# Design review: a nanobody against a Bacteroidota NlpC/P60 protein

The target was an NlpC/P60 domain-containing protein from Bacteroidota. Its binding site combined strands, loops and a short stretch of helix, with aromatic side chains among polar and charged ones.

Target sequence: MLESGITKISLLPVRSEPRQQAELVTQLLFGEMYTIHEKQGEWLRIVTHSDQYSGFINVSQHSPLDARTARDLENSDKSVVLDLVHSITENDRKFPVSIGSILYHFDGVTARIGKDKYHFSGKTIPSGQGFGQPDMIIKLAMKLLHAPYLWGGRGPFGIDCSGFVQLVYRCAGVELPRDAWQQAATGKTLHFIHEARAGDLAFFSNEEGRIIHVGMLMGDGTIIHASGMVRIDTIDHYGIFRKDIRKYSHQLRIIKRIL

Starting nanobody: QVQLVESGGGSVQAGGSLRLSCAASGTTSEIVFVGWFRQAPGKEREGVAALQTKNRDTYYADSVKGRFTVSLDNAKNTVYLQMNSLKPEDTALYYCAALLAATPAPLSRYLYDYWGQGTQVTVSA

This is the structural model for those sequences.
């Protein structure tokens, strides 16, 4: 049986190679679990539980999780943090958590991971309880408006295109895969953009046909997406039109409805 | 468990072509990426090309882009590496590998779960 871990810090960087200078491939939020597949010096190769993503974390940021506790958490009720950033406290240790972080056994005041207790007074929603009301998913996406783009990022201080969609959908009750190409394989395909409604996802390809970008349709001829920063742009059947530079920036490939 | 068997290596003059095969067996439905790597004497193993098995997206190292093509035959559970316009610097032991998880870095040798034993490619001037 492979060993497990859980993120007990605000944000856990996951890298493509076992070194600090390697590409950031994703980030784990507080409460996200992972399985250890290999140890290489001060680095652990992991696979994430929520989206089955592989990469390396530094042992100094690892929090071990015994098998009994791991099973308990996997089977427990979970709550998703809705605040962009809010403090959480374990005994005397106070630190921030961000939107999309996971709390276990949360009763409105206290969460638990094994014997560790965490006090949290921010907003949450029970995992899987959200649903695709257009106004709600728009409000969730708008919380992240203007967040800066960061390749591999999953937070309000740095987020990539598929990470943005993933977080918004988690808060709306749906767990999506990490990458745009995986997300493009989910849900029902829409054939025409005029059939789209708020919450539908649009995917964009390069000249080779590879899916390289994703955003969420707003239902009014606009799309919210992380490109430079989380921004709202015009979209039509050709793609995303950037009014500020008067050019199409992304070529539309496929539209998907998840909700 | 996944097993990988490479074939198709050999000797060829510069400018020639070779096609390598990677036959996969076992729990092949779990494979997300198949990658081709190479190791020249005295050098580290480096990523050459990779293929995402569901959507057929392909990835290439800059040194081989335009000359090498990776493809998949689902019926045979076999991934091919077509190598055209071969150069002496392409001489290496070529490995195929399988990765059972997603990554934005499919040319990273560090992430792959299963490896073949390799097939030698020699390109003479």
């Amino acid at each position: 049986m492979l060993e497990s871990g859980i993120t007990k810090i605000s944000l856990l960087p996951v890298r493509s190679e076992p070194r600090q200078q390697a590409e950031l491939v994703t980030q784990l939020l507080f409460g996200e679990m992972y399985t250890i597949h290999e140890k290489q010096g001060e680095w652990l190769r992991i696979v994430t539980h929520s989206d089955q993503y592989s990469g390396f974390i530094n042992v100094s940021q690892h929090s071990p999780l015994d098998a009994r506790t791991a099973r308990d958490l996997e089977n427990s009720d979970k709550s998703v943090v809705l605040d962009l950033v809010h403090s959480i406290t374990e005994n005397d240790r106070k630190f921030p958590v961000s939107i999309g972080s996971i709390l276990y056994h949360f009763d409105g005041v206290t969460a638990r991971i094994g014997k560790d207790k965490y006090h949290f007074s921010g907003k949450t929603i029970p995992s899987g309880q959200g649903f695709g009301q257009p106004d709600m998913i728009i409000k969730l996406a708008m919380k992240l408006l203007h967040a800066p783009y960061l390749w591999g990022g999953r937070g309000p201080f740095g987020i990539d295109c598929s990470g943005f969609v993933q977080l918004v959908y988690r808060c709306a009750g749906v767990e999506l895969p990490r990458d745009a190409w995986q997300q493009a394989a989910t849900g029902k395909t829409l054939h025409f953009i005029h059939e789209a409604r708020a919450g539908d996802l649009a995917f964009f390809s390069n000249e080779e046909g590879r899916i390289i970008h994703v955003g969420m349709l707003m239902g009014d001829g606009t799309i919210i997406h992380a490109s430079g920063m989380v921004r709202i742009d015009t979209i039509d059947h050709y793609g995303i039109f950037r009014k500020d530079i008067r050019k199409y920036s992304h070529q539309l490939r496929i539209i998907k409805r998840i909700l | 468990q996944v097993q990988l068997v490479e074939s198709g290596g050999g000797s060829v003059q510069a400018g020639g072509s070779l096609r390598l095969s990677c036959a996969a067996s076992g729990t092949t439905s779990e494979i997300v990426f198949v990658g081709w790597f190479r190791q020249a004497p005295g050098k580290e193993r480096e990523g050459v090309a990779a293929l995402q098995t569901k959507n057929r997206d392909t990835y290439y190292a800059d040194s081989v882009k335009g000359r090498f093509t990776v493809s998949l035959d689902n019926a045979k559970n076999t991934v091919y590496l077509q190598m055209n316009s071969l150069k002496p610097e392409d001489t290496a032991l070529y490995y195929c590998a399988a990765l059972l998880a997603a990554t934005p870095a499919p040319l990273s040798r560090y992430l792959y779960d299963y490896w073949g034993q390799g097939t030698q490619v020699t390109v003479s001037a």

Residues are numbered sequentially along each chain, not by an antibody scheme. All structures and changes in binding were computed, not measured.

Initially, the binder's CDR3 lay against target residues Gln52 to Phe56 and nearby loops. CDR1 and CDR2 met target Trp181, and CDR2 also reached target Arg210. Each candidate was made from and compared with the incumbent, the best design so far.

## 1. A102P

A102P in CDR3 was predicted to weaken binding greatly. The alanine had rested on target Tyr53 and formed backbone hydrogen bonds with target Gln52 and Ser54. The variant could not be placed reliably, perhaps because proline's constrained backbone suited this pairing poorly.

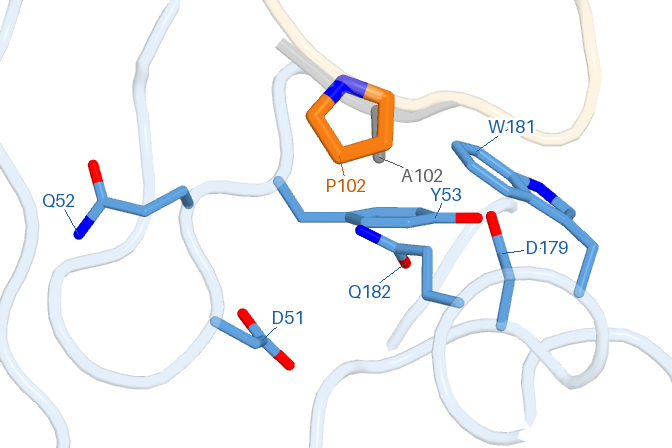
A102P, with the old side chain gray, the new one orange, and target residues including Gln52, Tyr53 and Trp181 blue. In every panel, a dashed line is a polar contact in that particular model; only those that persist from model to model count as bonds in the text.

## 2. A101H and Y110P

With A101H and Y110P in CDR3, the modelled interface improved, and both were carried forward. Histidine kept the alanine's contact with target Ser54 and also reached Val47. Proline lay against target Glu17, Pro18 and Phe56 as tyrosine had, suggesting that a small ring sufficed there.

Binder Phe33 lost contact with target Trp181, and binder Ala102 lost its bond to target Gln52. Neither mutation was tried alone, so the gain belonged to the pair.

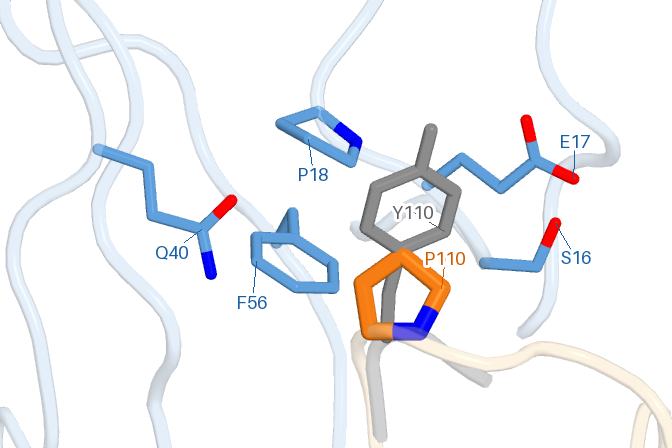
Y110P beside target Glu17, Pro18 and Phe56.

## 3. T103L

Predicted affinity fell sharply with T103L in CDR3. Threonine had only grazed target Val25, Tyr53, Ser54 and Asp179, yet leucine left no dependable binding geometry. The larger, nonpolar side chain may have crowded the site or reshaped the loop.

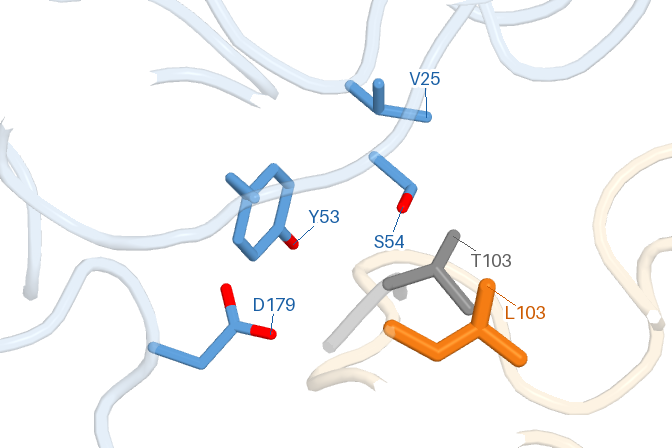
T103L with target Val25, Tyr53, Ser54 and Asp179.

## 4. P104S

P104S in CDR3 was predicted to be beneficial and joined the incumbent. Proline had sat against target Val25, Tyr53 and Trp151. Serine kept the Trp151 contact and added a hydrogen bond to target Glu23 and a backbone hydrogen bond to Tyr53. Unlike proline, serine can donate hydrogen bonds, which probably suited this partly polar patch.

Elsewhere, binder Ser108 settled against target Ser16, while binder His101 left target Ser54.

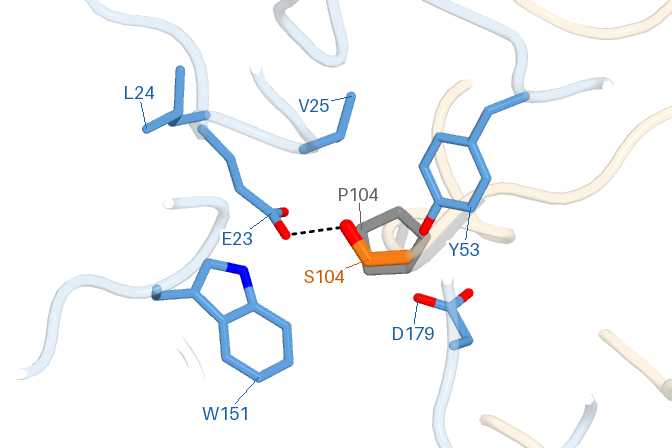
P104S among target Glu23, Val25, Tyr53 and Trp151.

## 5. A102G

The modelled interface deteriorated with A102G. Glycine kept the backbone bond to target Ser54 and regained the one to target Gln52, but no longer packed against Tyr53. Losing the methyl group and loosening the loop may have outweighed the extra bond.

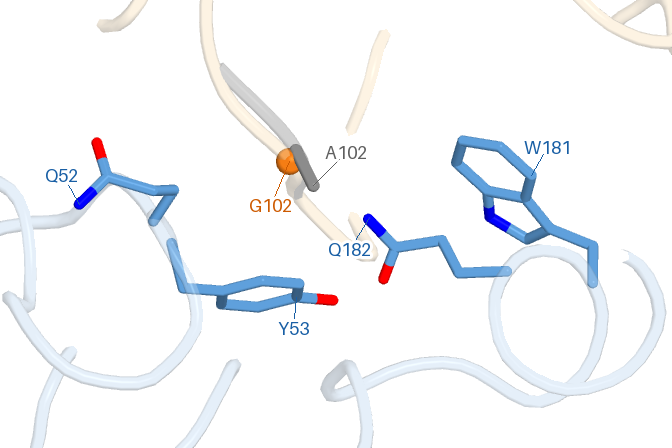
A102G near target Gln52, Tyr53, Trp181 and Gln182.

## 6. N55L

N55L in CDR2 was predicted to be deleterious. Leucine packed against target Trp181, which asparagine had only brushed, so the contacts did not explain the loss.

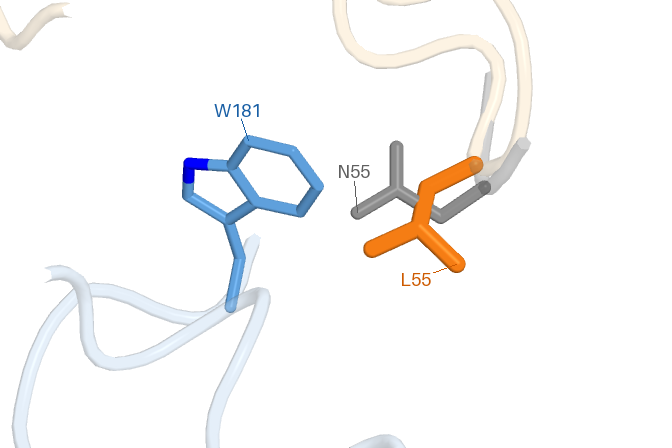
N55L beside target Trp181.

## 7. Y59M and A102P

Combining Y59M in CDR2 with A102P greatly decreased predicted affinity. Methionine gave up most of the tyrosine's contact with target Arg210. Proline kept the backbone bond to target Ser54 and touched target Gln52, Tyr53 and Gln182, while binder His101 regained target Ser54. Candidate 1 cast suspicion on the proline, but either mutation could have contributed.

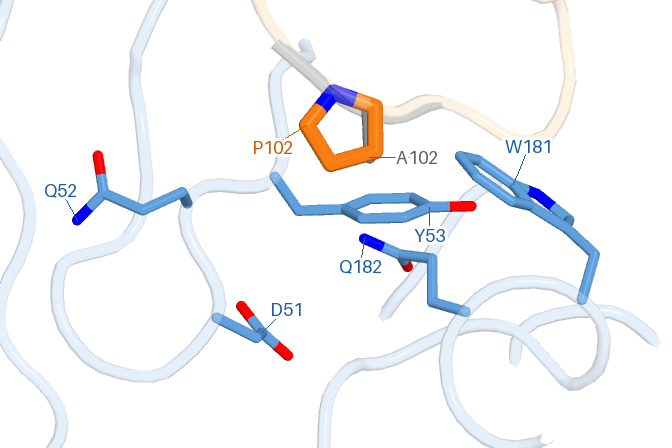
A102P with target Gln52, Tyr53 and Gln182.

## 8. D113P

D113P in CDR3 was predicted to strengthen binding and was retained. Aspartate had formed a salt bridge with target Arg45, which proline scarcely reached, and binder Leu111 also lost contact with target Ser54. These losses could not account for the gain; proline may instead have stiffened the loop in a useful shape.

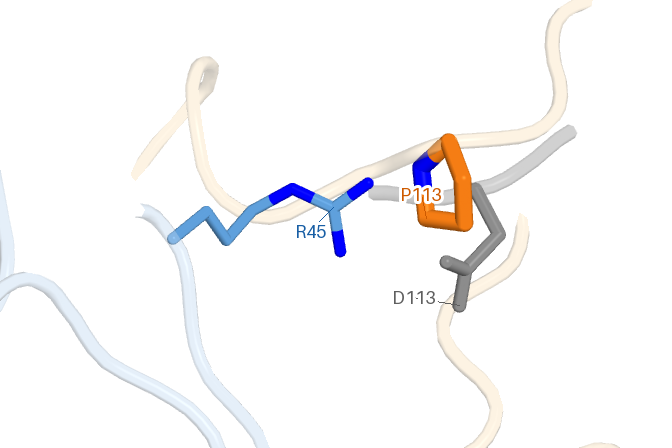
D113P next to target Arg45.

## 9. T58P and A102G

Together, T58P in CDR2 and A102G were predicted to be neutral, so the incumbent stood. Proline made a backbone hydrogen bond to target Arg210, which the incumbent's threonine only skimmed. Glycine again traded packing on target Tyr53 for a backbone bond to target Gln52. Because A102G had been unfavorable in an earlier design, T58P may have offset its cost.

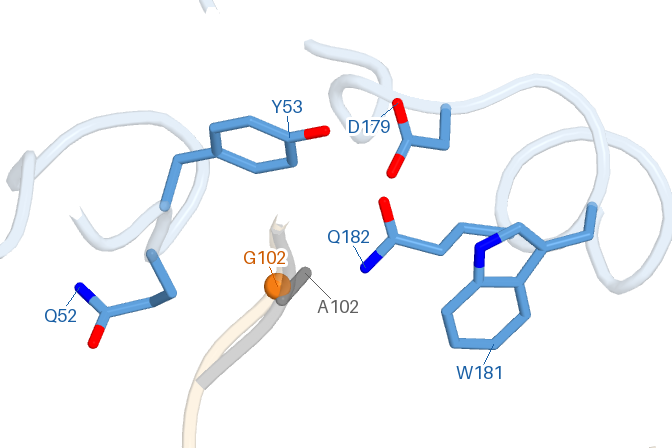
A102G alongside target Gln52, Tyr53 and Trp181.

## 10. L99S

Predicted affinity decreased with L99S in CDR3. Leucine had made only glancing contact with target Ser54, and serine made no lasting contact, although binder Leu111 gained one with target Ser16. The leucine may have mattered mainly as support for the loop.

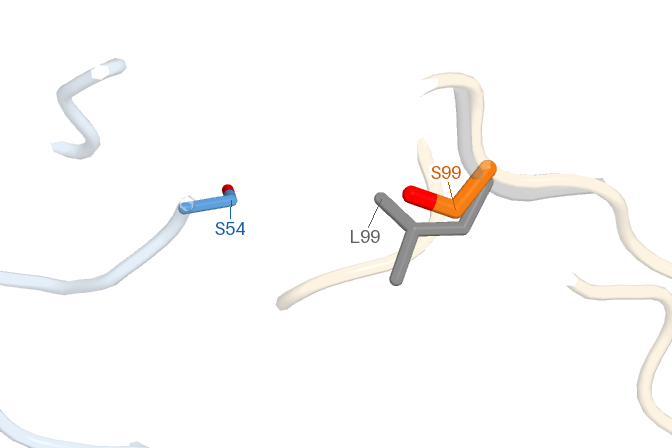
L99S near target Ser54.

## 11. S104T

S104T was predicted to be strongly deleterious. Threonine preserved serine's hydrogen bonds to target Glu23 and Tyr53 and its packing against Trp151, so the contacts offered no explanation. Its extra methyl group may have strained a close fit.

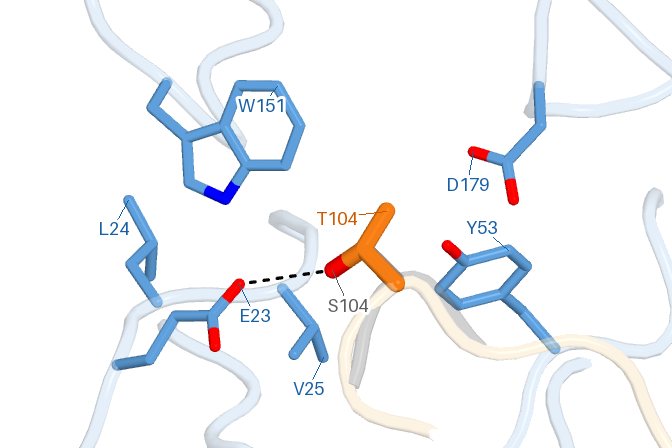
S104T among target Glu23, Tyr53 and Trp151.

## 12. S104E

Binding was expected to weaken severely with S104E. Where serine had bonded to target Glu23 and Tyr53, glutamate yielded no trustworthy complex. A longer, negative side chain probably fitted poorly near the target's acidic Glu23 and Asp179.

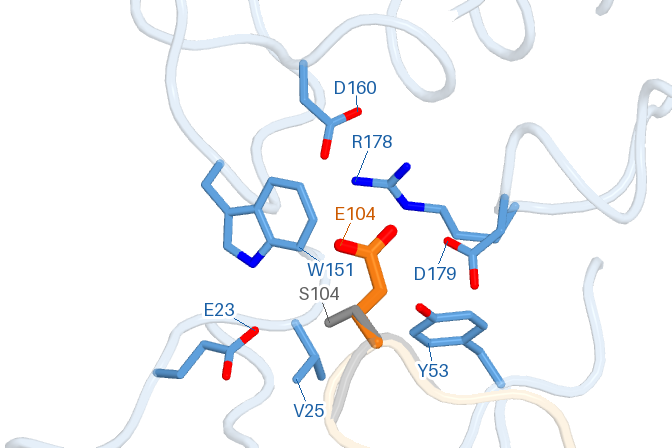
S104E laid onto the incumbent's pose, with target Glu23, Tyr53, Trp151 and Asp179.

## 13. Y59R

Y59R in CDR2 left predicted affinity essentially unchanged and was not adopted. Tyrosine had leaned on target Arg210, whereas arginine put a like charge close to it. Flexible side chains and solvent may have softened the repulsion.

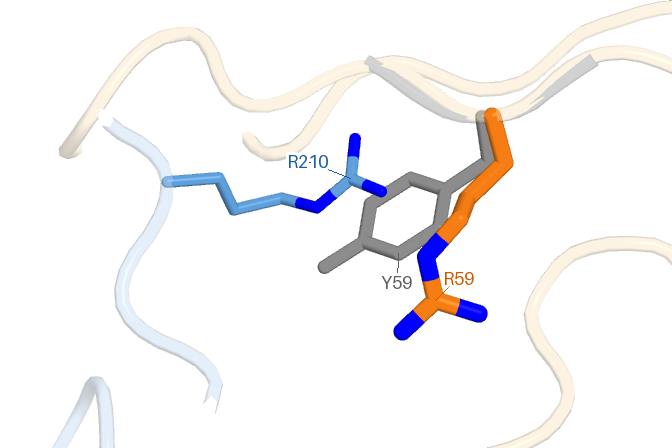
Y59R beside target Arg210.

## 14. L111H

The modelled interface deteriorated badly with L111H in CDR3. Leucine had covered target Gly55 and Phe56, and the histidine variant had no reliable placement. A polar ring was probably a poor substitute on this hydrophobic surface.

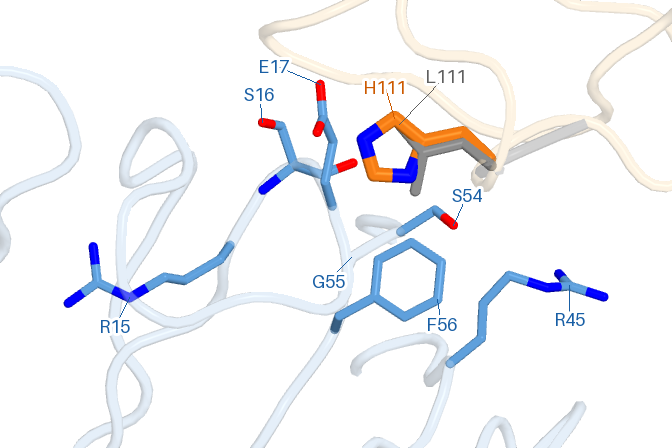
L111H overlaid on the incumbent's pose, near target Ser54, Gly55 and Phe56.

## 15. Q52R and S104I

Q52R in CDR2, paired with S104I, was predicted to weaken binding greatly. Binder Gln52 had rested on target Trp181, and binder Ser104 had bonded to target Glu23 and Tyr53; the variant's position was too uncertain to assign contacts. Isoleucine's bulk and missing hydroxyl were plausible causes, but its effect could not be separated from the arginine's.

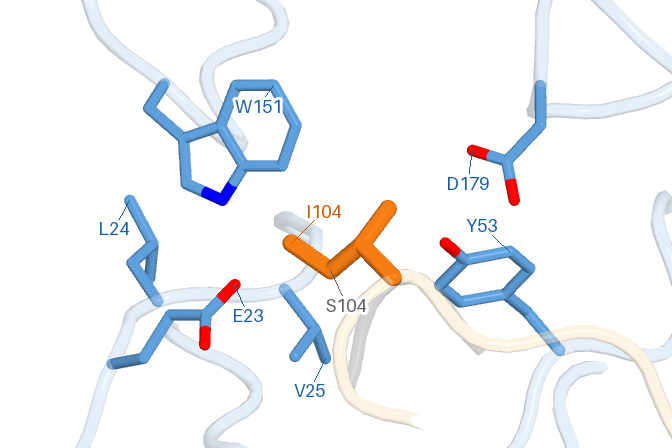
S104I superimposed on the incumbent's pose, with target Glu23, Val25, Tyr53 and Trp151.

## 16. A102N and A105L

Predicted affinity dropped steeply with A102N and A105L in CDR3. Binder Ala102 had engaged target Tyr53 and Ser54, while binder Ala105 had lightly touched target Ser16, Glu23 and Val25. No convincing bound arrangement emerged, and either larger side chain might have disturbed the loop's fit.

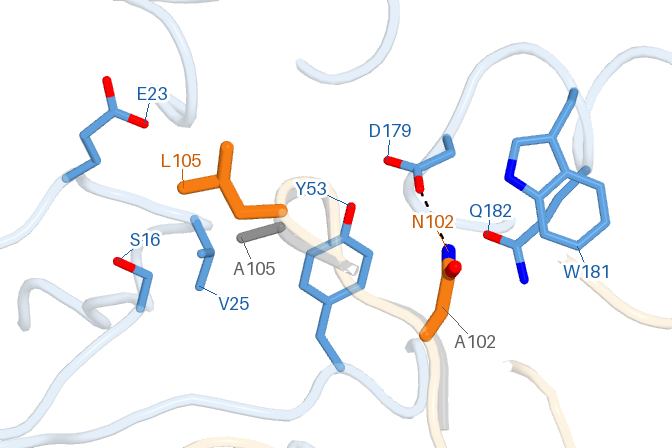
A102N and A105L with target Ser16, Glu23, Val25, Tyr53 and Trp181.

## 17. A102W

A102W was predicted to be neutral, leaving the incumbent in place. Tryptophan kept alanine's contacts, restored the backbone bond to target Gln52 and added packing against target Gln52, Trp181 and Gln182. Binder Lys54 and Asn55 also came against Trp181. However, binder Ser104 lost its bonds to target Glu23 and Tyr53, which may have cancelled the gains.

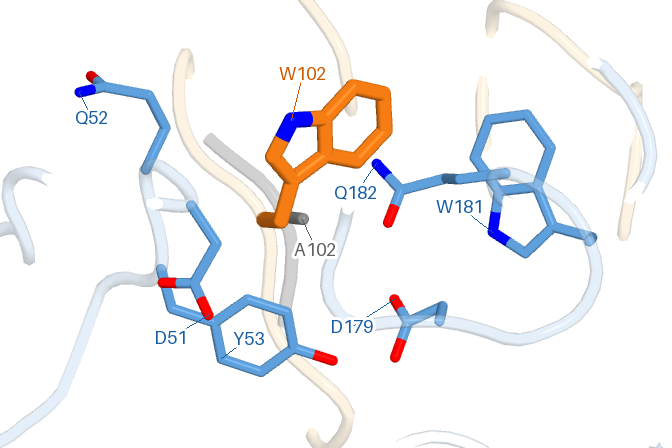
A102W among target Gln52, Tyr53, Trp181 and Gln182.

## The final design and what the target favors

The best design was candidate 8, carrying A101H, P104S, Y110P and D113P, all in CDR3. It was predicted to bind far better than the starting nanobody, and its interface was modelled with confidence.

Final sequence: QVQLVESGGGSVQAGGSLRLSCAASGTTSEIVFVGWFRQAPGKEREGVAALQTKNRDTYYADSVKGRFTVSLDNAKNTVYLQMNSLKPEDTALYYCAALLHATSAPLSRPLYPYWGQGTQVTVSA

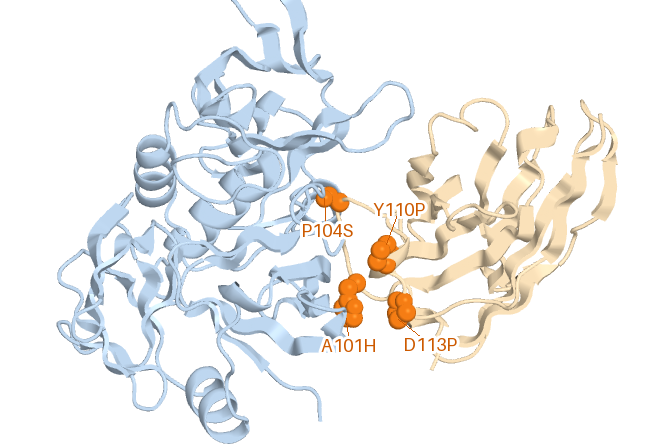
The final complex, with the target pale blue, the binder pale orange and the mutated side chains as orange spheres.

The predictions favored an interface carried by CDR3. Binder position 104 did best with a small hydrogen-bonding serine facing target Glu23, Tyr53 and Trp151. Alanine at 102 combined backbone pairing to target Ser54 with packing on Tyr53, although tryptophan was tolerated. Position 111 favored hydrophobic leucine over target Gly55 and Phe56.

Around this core, binder His101 and Pro110 were favored as a pair, and proline at 113 was preferred to a salt-bridging aspartate. In CDR2, binder Gln52 met target Trp181, while binder Asp57 and Tyr59 met target Arg210.

The predictions argued most strongly against proline at binder position 102, leucine at 103, threonine or glutamate at 104 and histidine at 111. They also disfavored leucine at 55, serine at 99 and glycine alone at 102. Overall, they favored a compact, closely fitted CDR3 over simply adding contacts.